Reading a binding site: one small binder against a helix-turn-helix regulator

An exposed phenylalanine on a target helix is the landmark of this site: a flat, greasy ring in charged surroundings, with a second phenylalanine on a nearby loop. The target is a helix-turn-helix transcriptional regulator from Pedobacter, and the binder is a 65-residue miniprotein. All structures and outcomes here are computed, not measured, and may be wrong.

Target sequence: MSKKEKTAKTEYAERLRAFRKMAEVSQENLAKALAVHQPYIASIEAGNVSIGIDKLEEIAAYFGIKYYKFADPEYPIPPKMELRENIEKYVRSTQTEPGYLKDESRTFAKHIDALLETDFLNEFKTAKEIALACKKRFDVDIEAFRVTDILSRQPRKNLLDVIKPETGKFNRYRLKTANPAKS

Starting binder: GMTEDEKVEVFQEMLDAAEGVETREELGRIKDAVPARRGVTPSPEDRYEMDVLLLRALDDAAAAR

The two are predicted to dock like this:
């Protein structure tokens, strides 16, 4: 714990960066949600900008806490999942698109797309088998429920046959049009 | 919380139920009903991922109009 005197700007800079990093939200996605430009967020985190009380309240509301808790360096930063749940509620209430989620989904989706270009899905596979294949082939850890999400949405949904088994079993996916890489 | 397998099953059912849904109220009902029907209690992290999934479904429905 530092005992050097700090300005409010420096303390808020440190708090904003700590909350944002805990929530794993980029400066750009935070700026989008607050309807400001990314350089403004960067300037706050650099300690170069005085934050008015109204803006401080908006930032705190984004993270789902009272402004005086956000500003308190002794108040522990909430866990990642609590912060991300609060951010989702904020984005939904302001009708702002949750950009951080799209960025994450695009990263996973590109690896799944690479797999779809092979012959791997010429035969039916579960989401867990697809996730394992991504790990083996690309060294990428993708949780099976994210594979389910990506394959259940356009445009990939239209590329796939799906077997939906009885309750308590897992869907199986294959390409509607087999790739010719198989001998 | 939910196990990995329970998450996959819950997400499969939620995605099926959310197809074509255009209101947050109906999505909220789906989010509550699917875990309850399966007898599982989502952790806060699980609930966050469920909210994200349904928000994307709402965005997709709007884009499809």
């Amino acid at each position: 714990m530092s005992k050097k005197e700090k300005t409010a700007k420096t303390e808020y800079a440190e708090r904003l960066r700590a909350f944002r990093k805990m929530a794993e939200v980029s400066q750009e996605n935070l700026a989008k949600a607050l309807a400001v430009h990314q350089p403004y967020i960067a300037s706050i985190e650099a300690g170069n900008v005085s934050i008015g009380i109204d803006k401080l309240e908006e930032i705190a509301a984004y993270f789902g806490i009272k402004y005086y808790k956000f500003a308190d360096p002794e108040y522990p930063i909430p866990p990642k999942m609590e912060l991300r749940e609060n951010i989702e509620k904020y984005v939904r209430s302001t009708q702002t698109e949750p950009g951080y989620l799209k960025d994450e989904s695009r990263t996973f989706a590109k690896h799944i797309d690479a797999l779809l270009e092979t012959d791997f899905l010429n035969e039916f596979k579960t989401a867990k088998e697809i996730a394992l294949a991504c790990k083996k082939r690309f060294d990428v850890d993708i949780e099976a429920f994210r594979v389910t999400d990506i394959l259940s949405r356009q445009p990939r949904k239209n590329l796939l046959d799906v077997i939906k088994p009885e309750t308590g079993k897992f869907n199986r996916y294959r390409l509607k049009t087999a790739n010719p890489a198989k001998s | 919380g939910m196990t990995e397998d329970e998450k996959v099953e819950v997400f499969q059912e939620m995605l099926d139920a959310a197809e074509g849904v255009e209101t947050r109220e109906e999505l909220g009902r789906i989010k509550d009903a699917v875990p309850a029907r399966r007898g599982v209690t989502p952790s806060p992290e699980d609930r966050y991922e469920m909210d994200v999934l349904l928000l994307r479904a709402l965005d997709d429905a709007a884009a499809a109009r």

The landmark is the target's Phe145; its loop partner is Phe170. The binder meets them mainly with helix 1, while helix 3 reaches toward the target's Leu101 and Arg153. Acids on the binder also face target lysines and arginines. Each candidate below changes the template, meaning the best design so far. Try to guess each answer before reading on.

What happens with Val8Arg? Val8 sits on helix 1 and packs against the target's Ala144, Phe145 and Phe170.
Prediction: binding is reduced, and the template stays. The model finds no reliable placement, so there are no new contacts to read. A likely reason is that a long, charged side chain fits poorly where a small nonpolar one sat.

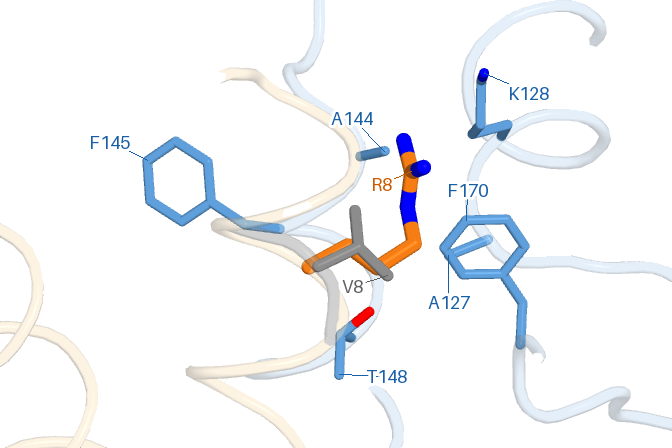
Val8Arg, with the old side chain gray, the new one orange and target residues, including Ala144, Phe145 and Phe170, blue. Here and below, any dashes link polar atoms that lie close in one sampled model; only those that persist from model to model count as bonds in the text.

What if Asp5His, Arg47Phe and Arg56Thr arrive together? On helix 1, Asp5 forms a salt bridge with the target's Lys128 and touches Phe170. On helix 3, Arg47 has no steady contact, while Arg56 pairs with Asp149, hydrogen-bonds to the backbone of Leu101 and packs on Arg153.
Prediction: computed binding goes down, and the template is kept. No dependable pose emerges. Losing Arg56's charge probably matters, but the three swaps can't be separated.

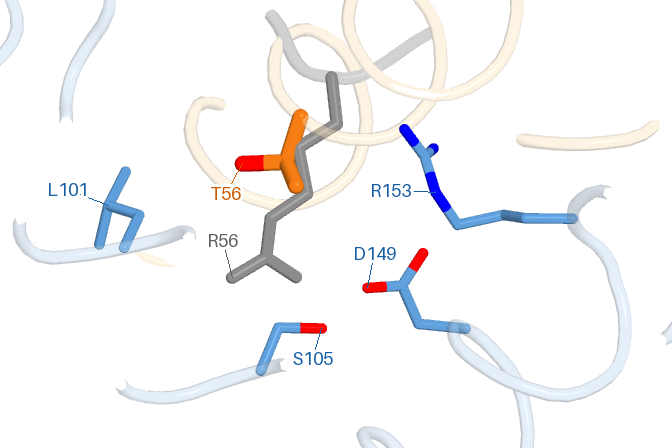
Arg56Thr, drawn with the target's Leu101, Ser105, Asp149 and Arg153.

How does Glu9Leu fare? Glu9, on helix 1, rests against the target's Phe170 without any charged partner.
Prediction: binding is improved, and Leu9 joins the template. The pose shifts, and Leu9 now packs on Gly168 and Lys169 as well as Phe170. A nonpolar side chain probably suits the aromatic ring better than an unpaired acid does.

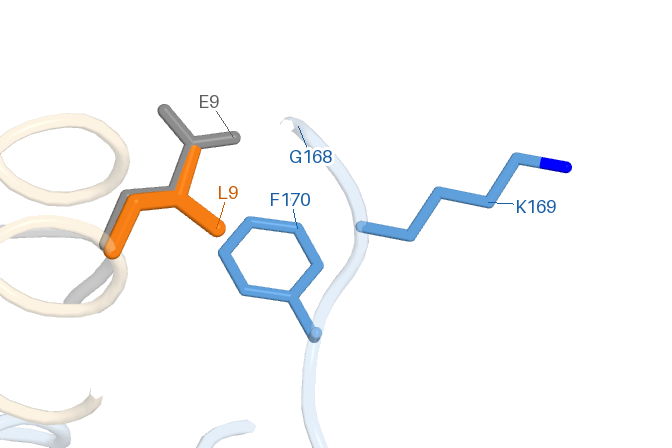
Glu9Leu, drawn with the target's Gly168, Lys169 and Phe170.

Can Tyr48Glu work? Tyr48, on helix 3, packs against the target's Glu88, Arg92 and Leu101.
Prediction: affinity is lower, and the template stands. Glu48 holds no steady contact, and in the shifted pose Leu15 leaves Thr148 and Asp60 loses its salt bridge with Arg153. Glutamate lacks tyrosine's broad aromatic face, and its charge is probably unwelcome near Glu88.

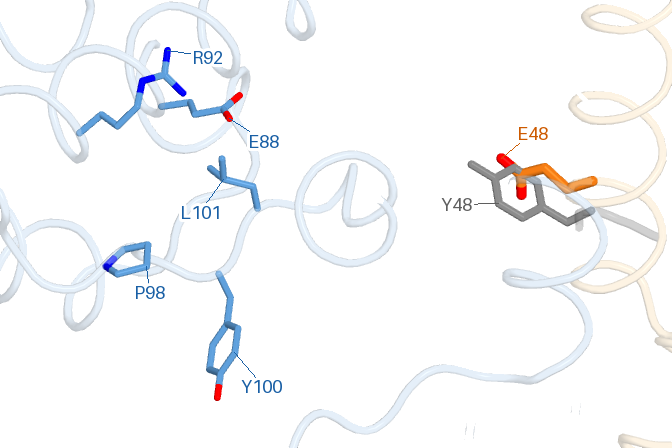
Tyr48Glu, drawn with target residues including Glu88, Arg92 and Leu101.

What of Val8Lys, Leu9Val and Glu49Asp combined? Val8 and Leu9 cover the two phenylalanines and their neighbors from helix 1. Glu49, on helix 3, packs on the target's Phe145 and pairs with Arg146.
Prediction: the set is strongly deleterious, and the template is unchanged. Again there is no trustworthy pose. Lysine brings a charge into a largely nonpolar patch, a plausible problem, yet the blame can't be assigned to one swap.

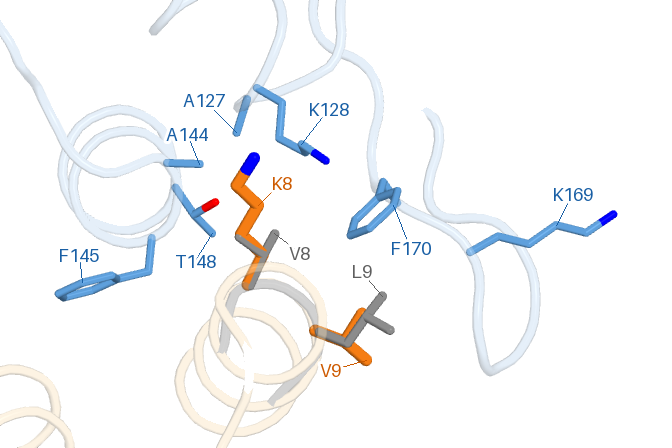
Val8Lys and Leu9Val, drawn with target residues including Ala144, Phe145 and Phe170.

Would Asp5Leu help near the ring? Asp5 touches the target's Phe170 but also forms a salt bridge with Lys128.
Prediction: binding is greatly reduced, and the template remains. The model can't place this candidate with confidence. Leucine could still offer nonpolar contact, but not the negative charge that answers Lys128, which is the likely loss.

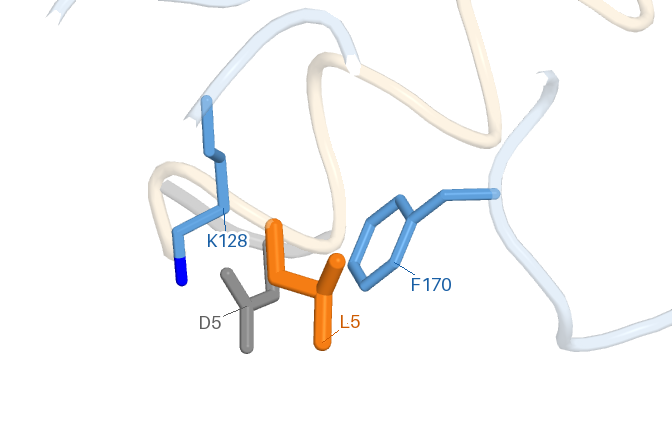
Asp5Leu, drawn with the target's Lys128 and Phe170.

What do Asp16Glu, Asp59Trp and Asp60Gln do as a set? Asp16, on helix 1, pairs with the target's Lys164. On helix 3, Asp59 lies near the like-charged Glu97, and Asp60 pairs with Arg153.
Prediction: affinity is much lower, and the template holds. No firm pose is available. Gln60 can't replace a salt bridge, which may contribute, but the set hides each swap's share.

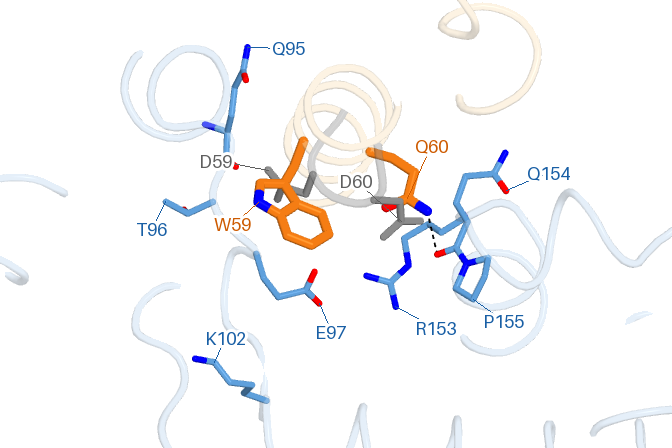
Asp59Trp and Asp60Gln, drawn with target residues including Glu97 and Arg153.

Is Asp60Tyr a fair trade on its own? Asp60 contributes its salt bridge with the target's Arg153.
Prediction: the swap is deleterious, and the template stays. Tyr60 packs on Arg153 and Gln154 and hydrogen-bonds to the backbone of Gln154, while Leu9 loses Gly168 as the pose shifts. The new contacts apparently don't repay the lost charge pairing.

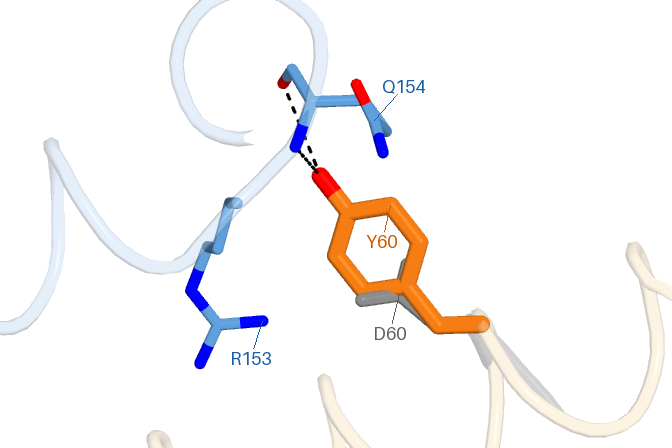
Asp60Tyr, drawn with the target's Arg153 and Gln154.

Could Leu53Lys gain from a nearby acid? Leu53, on helix 3, packs on the target's Asp149.
Prediction: computed binding goes down, and the swap is dropped. Lys53 does form a salt bridge with Asp149 and touches Phe145, but it also sits near the like-charged Arg146. Elsewhere Leu15 leaves Thr148 and Ser152, and Glu19 loses Lys157. That repulsion and those losses may outweigh the new pair.

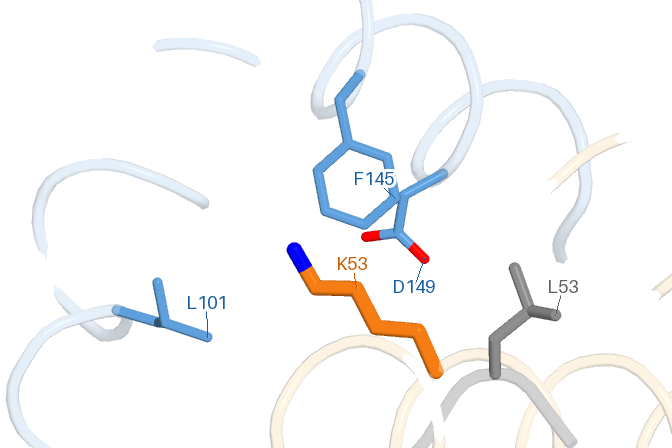
Leu53Lys, drawn with the target's Leu101, Phe145 and Asp149.

Does Gln12Trp add useful bulk? Gln12, on helix 1, packs on the target's Asn171 and hydrogen-bonds to the backbone of Lys169 and Asn171.
Prediction: binding is sharply reduced, and the template is retained. No convincing pose is found. Tryptophan is much larger and less able to satisfy those polar backbone groups, a probable cause.

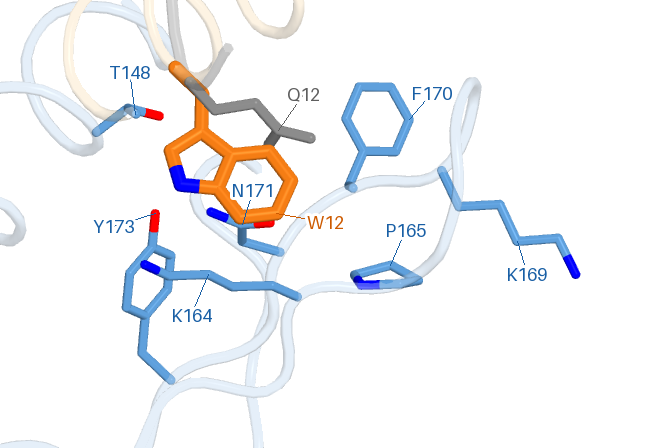
Gln12Trp, drawn with target residues including Lys169, Phe170 and Asn171.

What if the change is only Asp60Asn? The shape is nearly the same, but the charge facing the target's Arg153 disappears.
Prediction: affinity is lower, and the template keeps Asp60. Asn60 makes only slight contact with Arg153, and Leu15 leaves Ser152 as the pose shifts. Since size hardly changes, the missing negative charge is the likeliest reason.

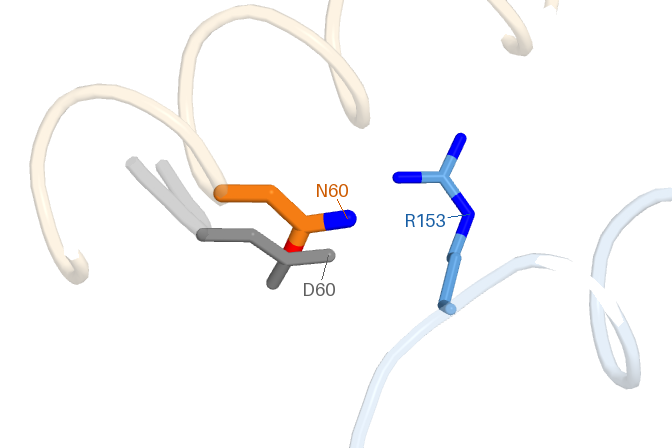
Asp60Asn, drawn with the target's Arg153.

How do Leu9Gly, Phe11Leu and Leu15Val behave together? All three lie on helix 1. Leu9 packs around the target's Phe170, Phe11 on Phe145, and Leu15 on Thr148 and Ser152.
Prediction: the trio is highly deleterious, and the template is untouched. The pose is too uncertain to interpret. Every swap trims nonpolar bulk, so thinner packing is a reasonable suspect, though no single position can be singled out.

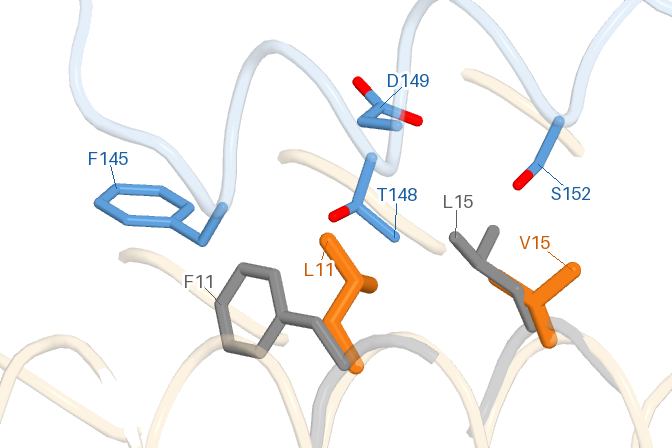
Phe11Leu and Leu15Val, drawn with the target's Phe145, Thr148, Asp149 and Ser152.

What about Glu49Leu? Glu49 packs on the target's Phe145 and forms a salt bridge with Arg146.
Prediction: affinity is higher, and Leu49 enters the template. It gives up the salt bridge but packs on Leu101 and Phe145. Leu15 also reaches Asp149, Val52 reaches Pro98, and Arg56 hydrogen-bonds to Ser105. Here nonpolar packing seems worth more than the charge pair.

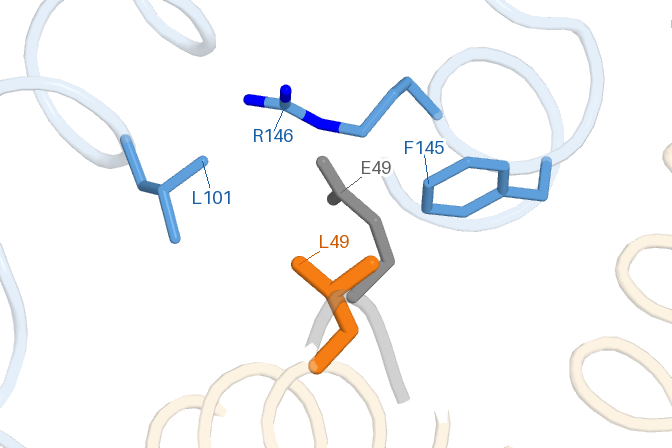
Glu49Leu, drawn with the target's Leu101, Phe145 and Arg146.

Does Leu9Glu still matter in this newer template? Leu9 packs on the target's Gly168, Lys169 and Phe170.
Prediction: binding is greatly reduced, and Leu9 stays. Glu9 touches only Phe170, and Val52 loses Pro98. This mirrors the earlier swap at the same position: an acid probably suits the ring less well than leucine does.

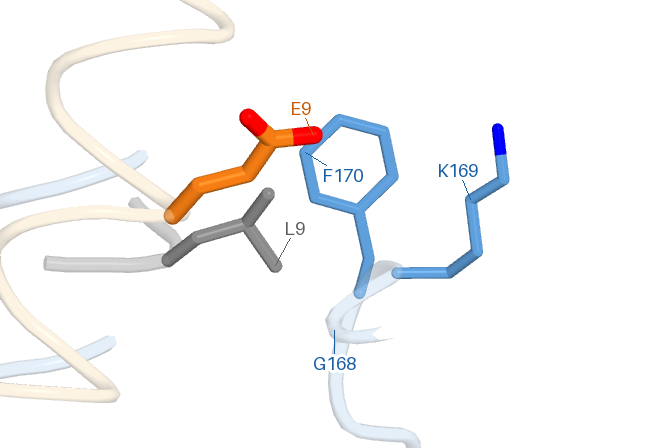
Leu9Glu, drawn with the target's Gly168, Lys169 and Phe170.

And Val8Gln, polar but uncharged? Val8 still packs on the target's Ala144, Phe145 and Phe170.
Prediction: the swap is beneficial, and Gln8 joins the template. It keeps Ala144 and Phe170, and hydrogen-bonds to Thr148 and the backbone of Phe145. Asp16 gains a hydrogen bond to Asn171 and Glu19 a salt bridge with Lys164, while Leu15 loses Ser152 and Arg56 loses Glu97. Glutamine probably works by adding polar bonds without a charge.

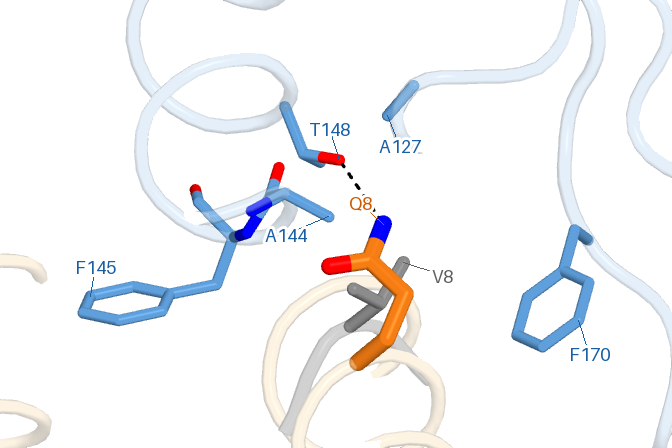
Val8Gln, drawn with target residues including Ala144, Phe145, Thr148 and Phe170.

Does Lys31Trp, away from the interface, change anything? Lys31, on helix 2, has no steady target contact.
Prediction: binding is unchanged, and the template stays as it was. Trp31 makes no steady contact either. Some contacts shift elsewhere: Phe11 gains Thr148 and Asp149 as Leu15 loses them, Met50 gains Phe145, and Asp16 loses Asn171.

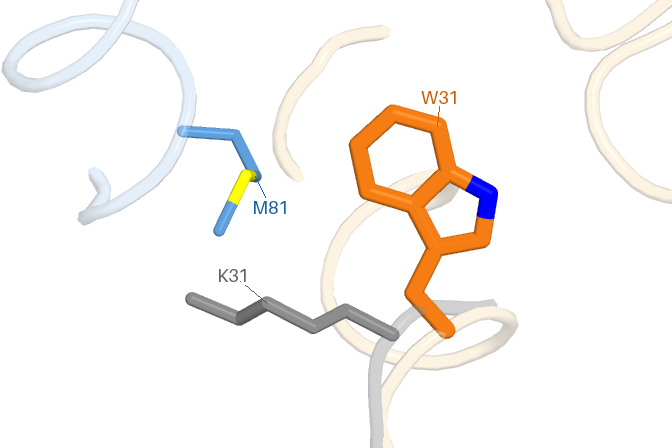
Lys31Trp, drawn with the target's Met81.

What do Leu15Thr, Asp16Glu and Ala57Asp bring? On helix 1, Leu15 packs on the target's Thr148 and Asp149, and Asp16 pairs with Lys164 and hydrogen-bonds to Asn171. On helix 3, Ala57 lies close to Arg153 with little contact.
Prediction: computed binding drops heavily, and the template is kept. Asp57 gains a salt bridge with Arg153, but Thr15 has only a faint contact with Ser152, and Glu16 keeps Asn171 but not Lys164. Glu19 loses Lys164 too, and Tyr48 loses Glu88 and Arg92. Weaker nonpolar packing at 15 may contribute, but the swaps aren't isolated.

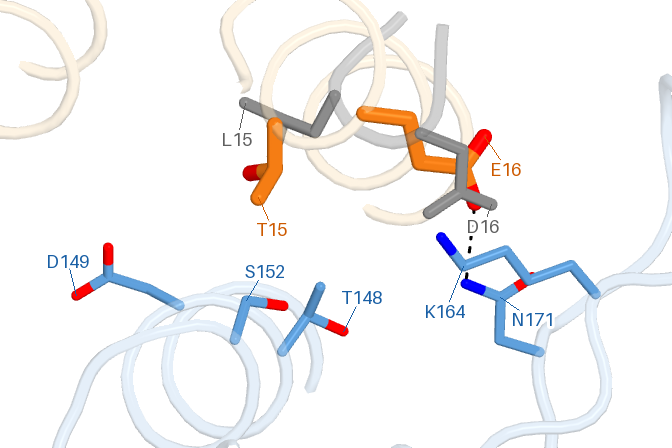
Leu15Thr and Asp16Glu, drawn with target residues including Thr148, Ser152, Lys164 and Asn171.

Finally, can Val10Leu, Pro35Arg and Leu55Asp matter together? They sit on helices 1, 2 and 3, and none has a steady target contact.
Prediction: binding is improved, and all three enter the template. None gains a contact. Phe11 takes over Thr148 and Asp149 from Leu15, Met50 reaches Phe145, and Glu19 loses Lys157. Much the same shift accompanied Lys31Trp without any benefit, so the contacts don't explain this result.

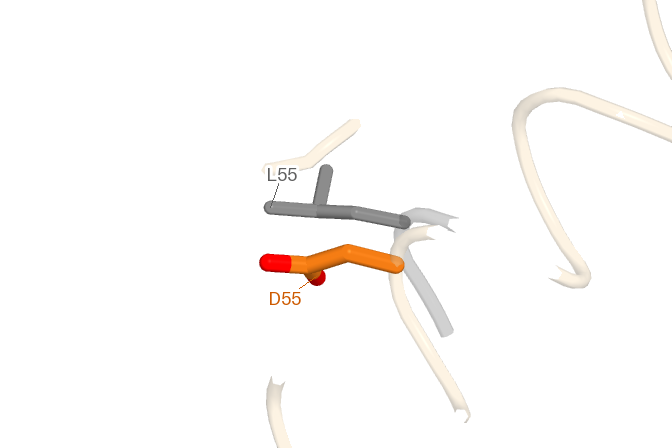
Leu55Asp, with no target residue close enough to be drawn.

The last template is the overall best, and its predicted binding is far better than the start's. It carries Val8Gln, Glu9Leu, Val10Leu, Pro35Arg, Glu49Leu and Leu55Asp.

Final binder: GMTEDEKQLLFQEMLDAAEGVETREELGRIKDAVRARRGVTPSPEDRYLMDVLLDRALDDAAAAR

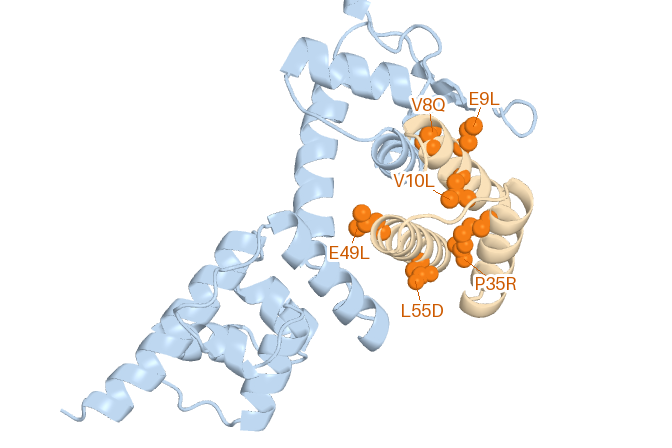
The whole final complex, with the target pale blue, the binder pale orange and the side chains that differ from the start as orange spheres.

What does this target want from a binder? The predictions favor leucine at 9 against the target's Phe170, and leucine at 49 near Leu101 and Phe145. At 8 they favor an uncharged polar side chain that can hydrogen-bond beside the rings; arginine does worse there, and lysine fails in a mixed set. They favor aspartate at 5 for Lys128 and at 60 for Arg153, glutamine at 12 for the loop backbone, tyrosine at 48 and leucine at 53. Phe11, Leu15, Asp16 and Arg56 look useful from their contacts, but their swaps came only in groups, so that advice is tentative. What to avoid, by these predictions, is an acid against Phe170, the loss of a charge that answers a target lysine or arginine, and bulk in place of Gln12. A new contact alone is no guarantee: Tyr60 and Lys53 both gain some and still score as weaker predicted binders.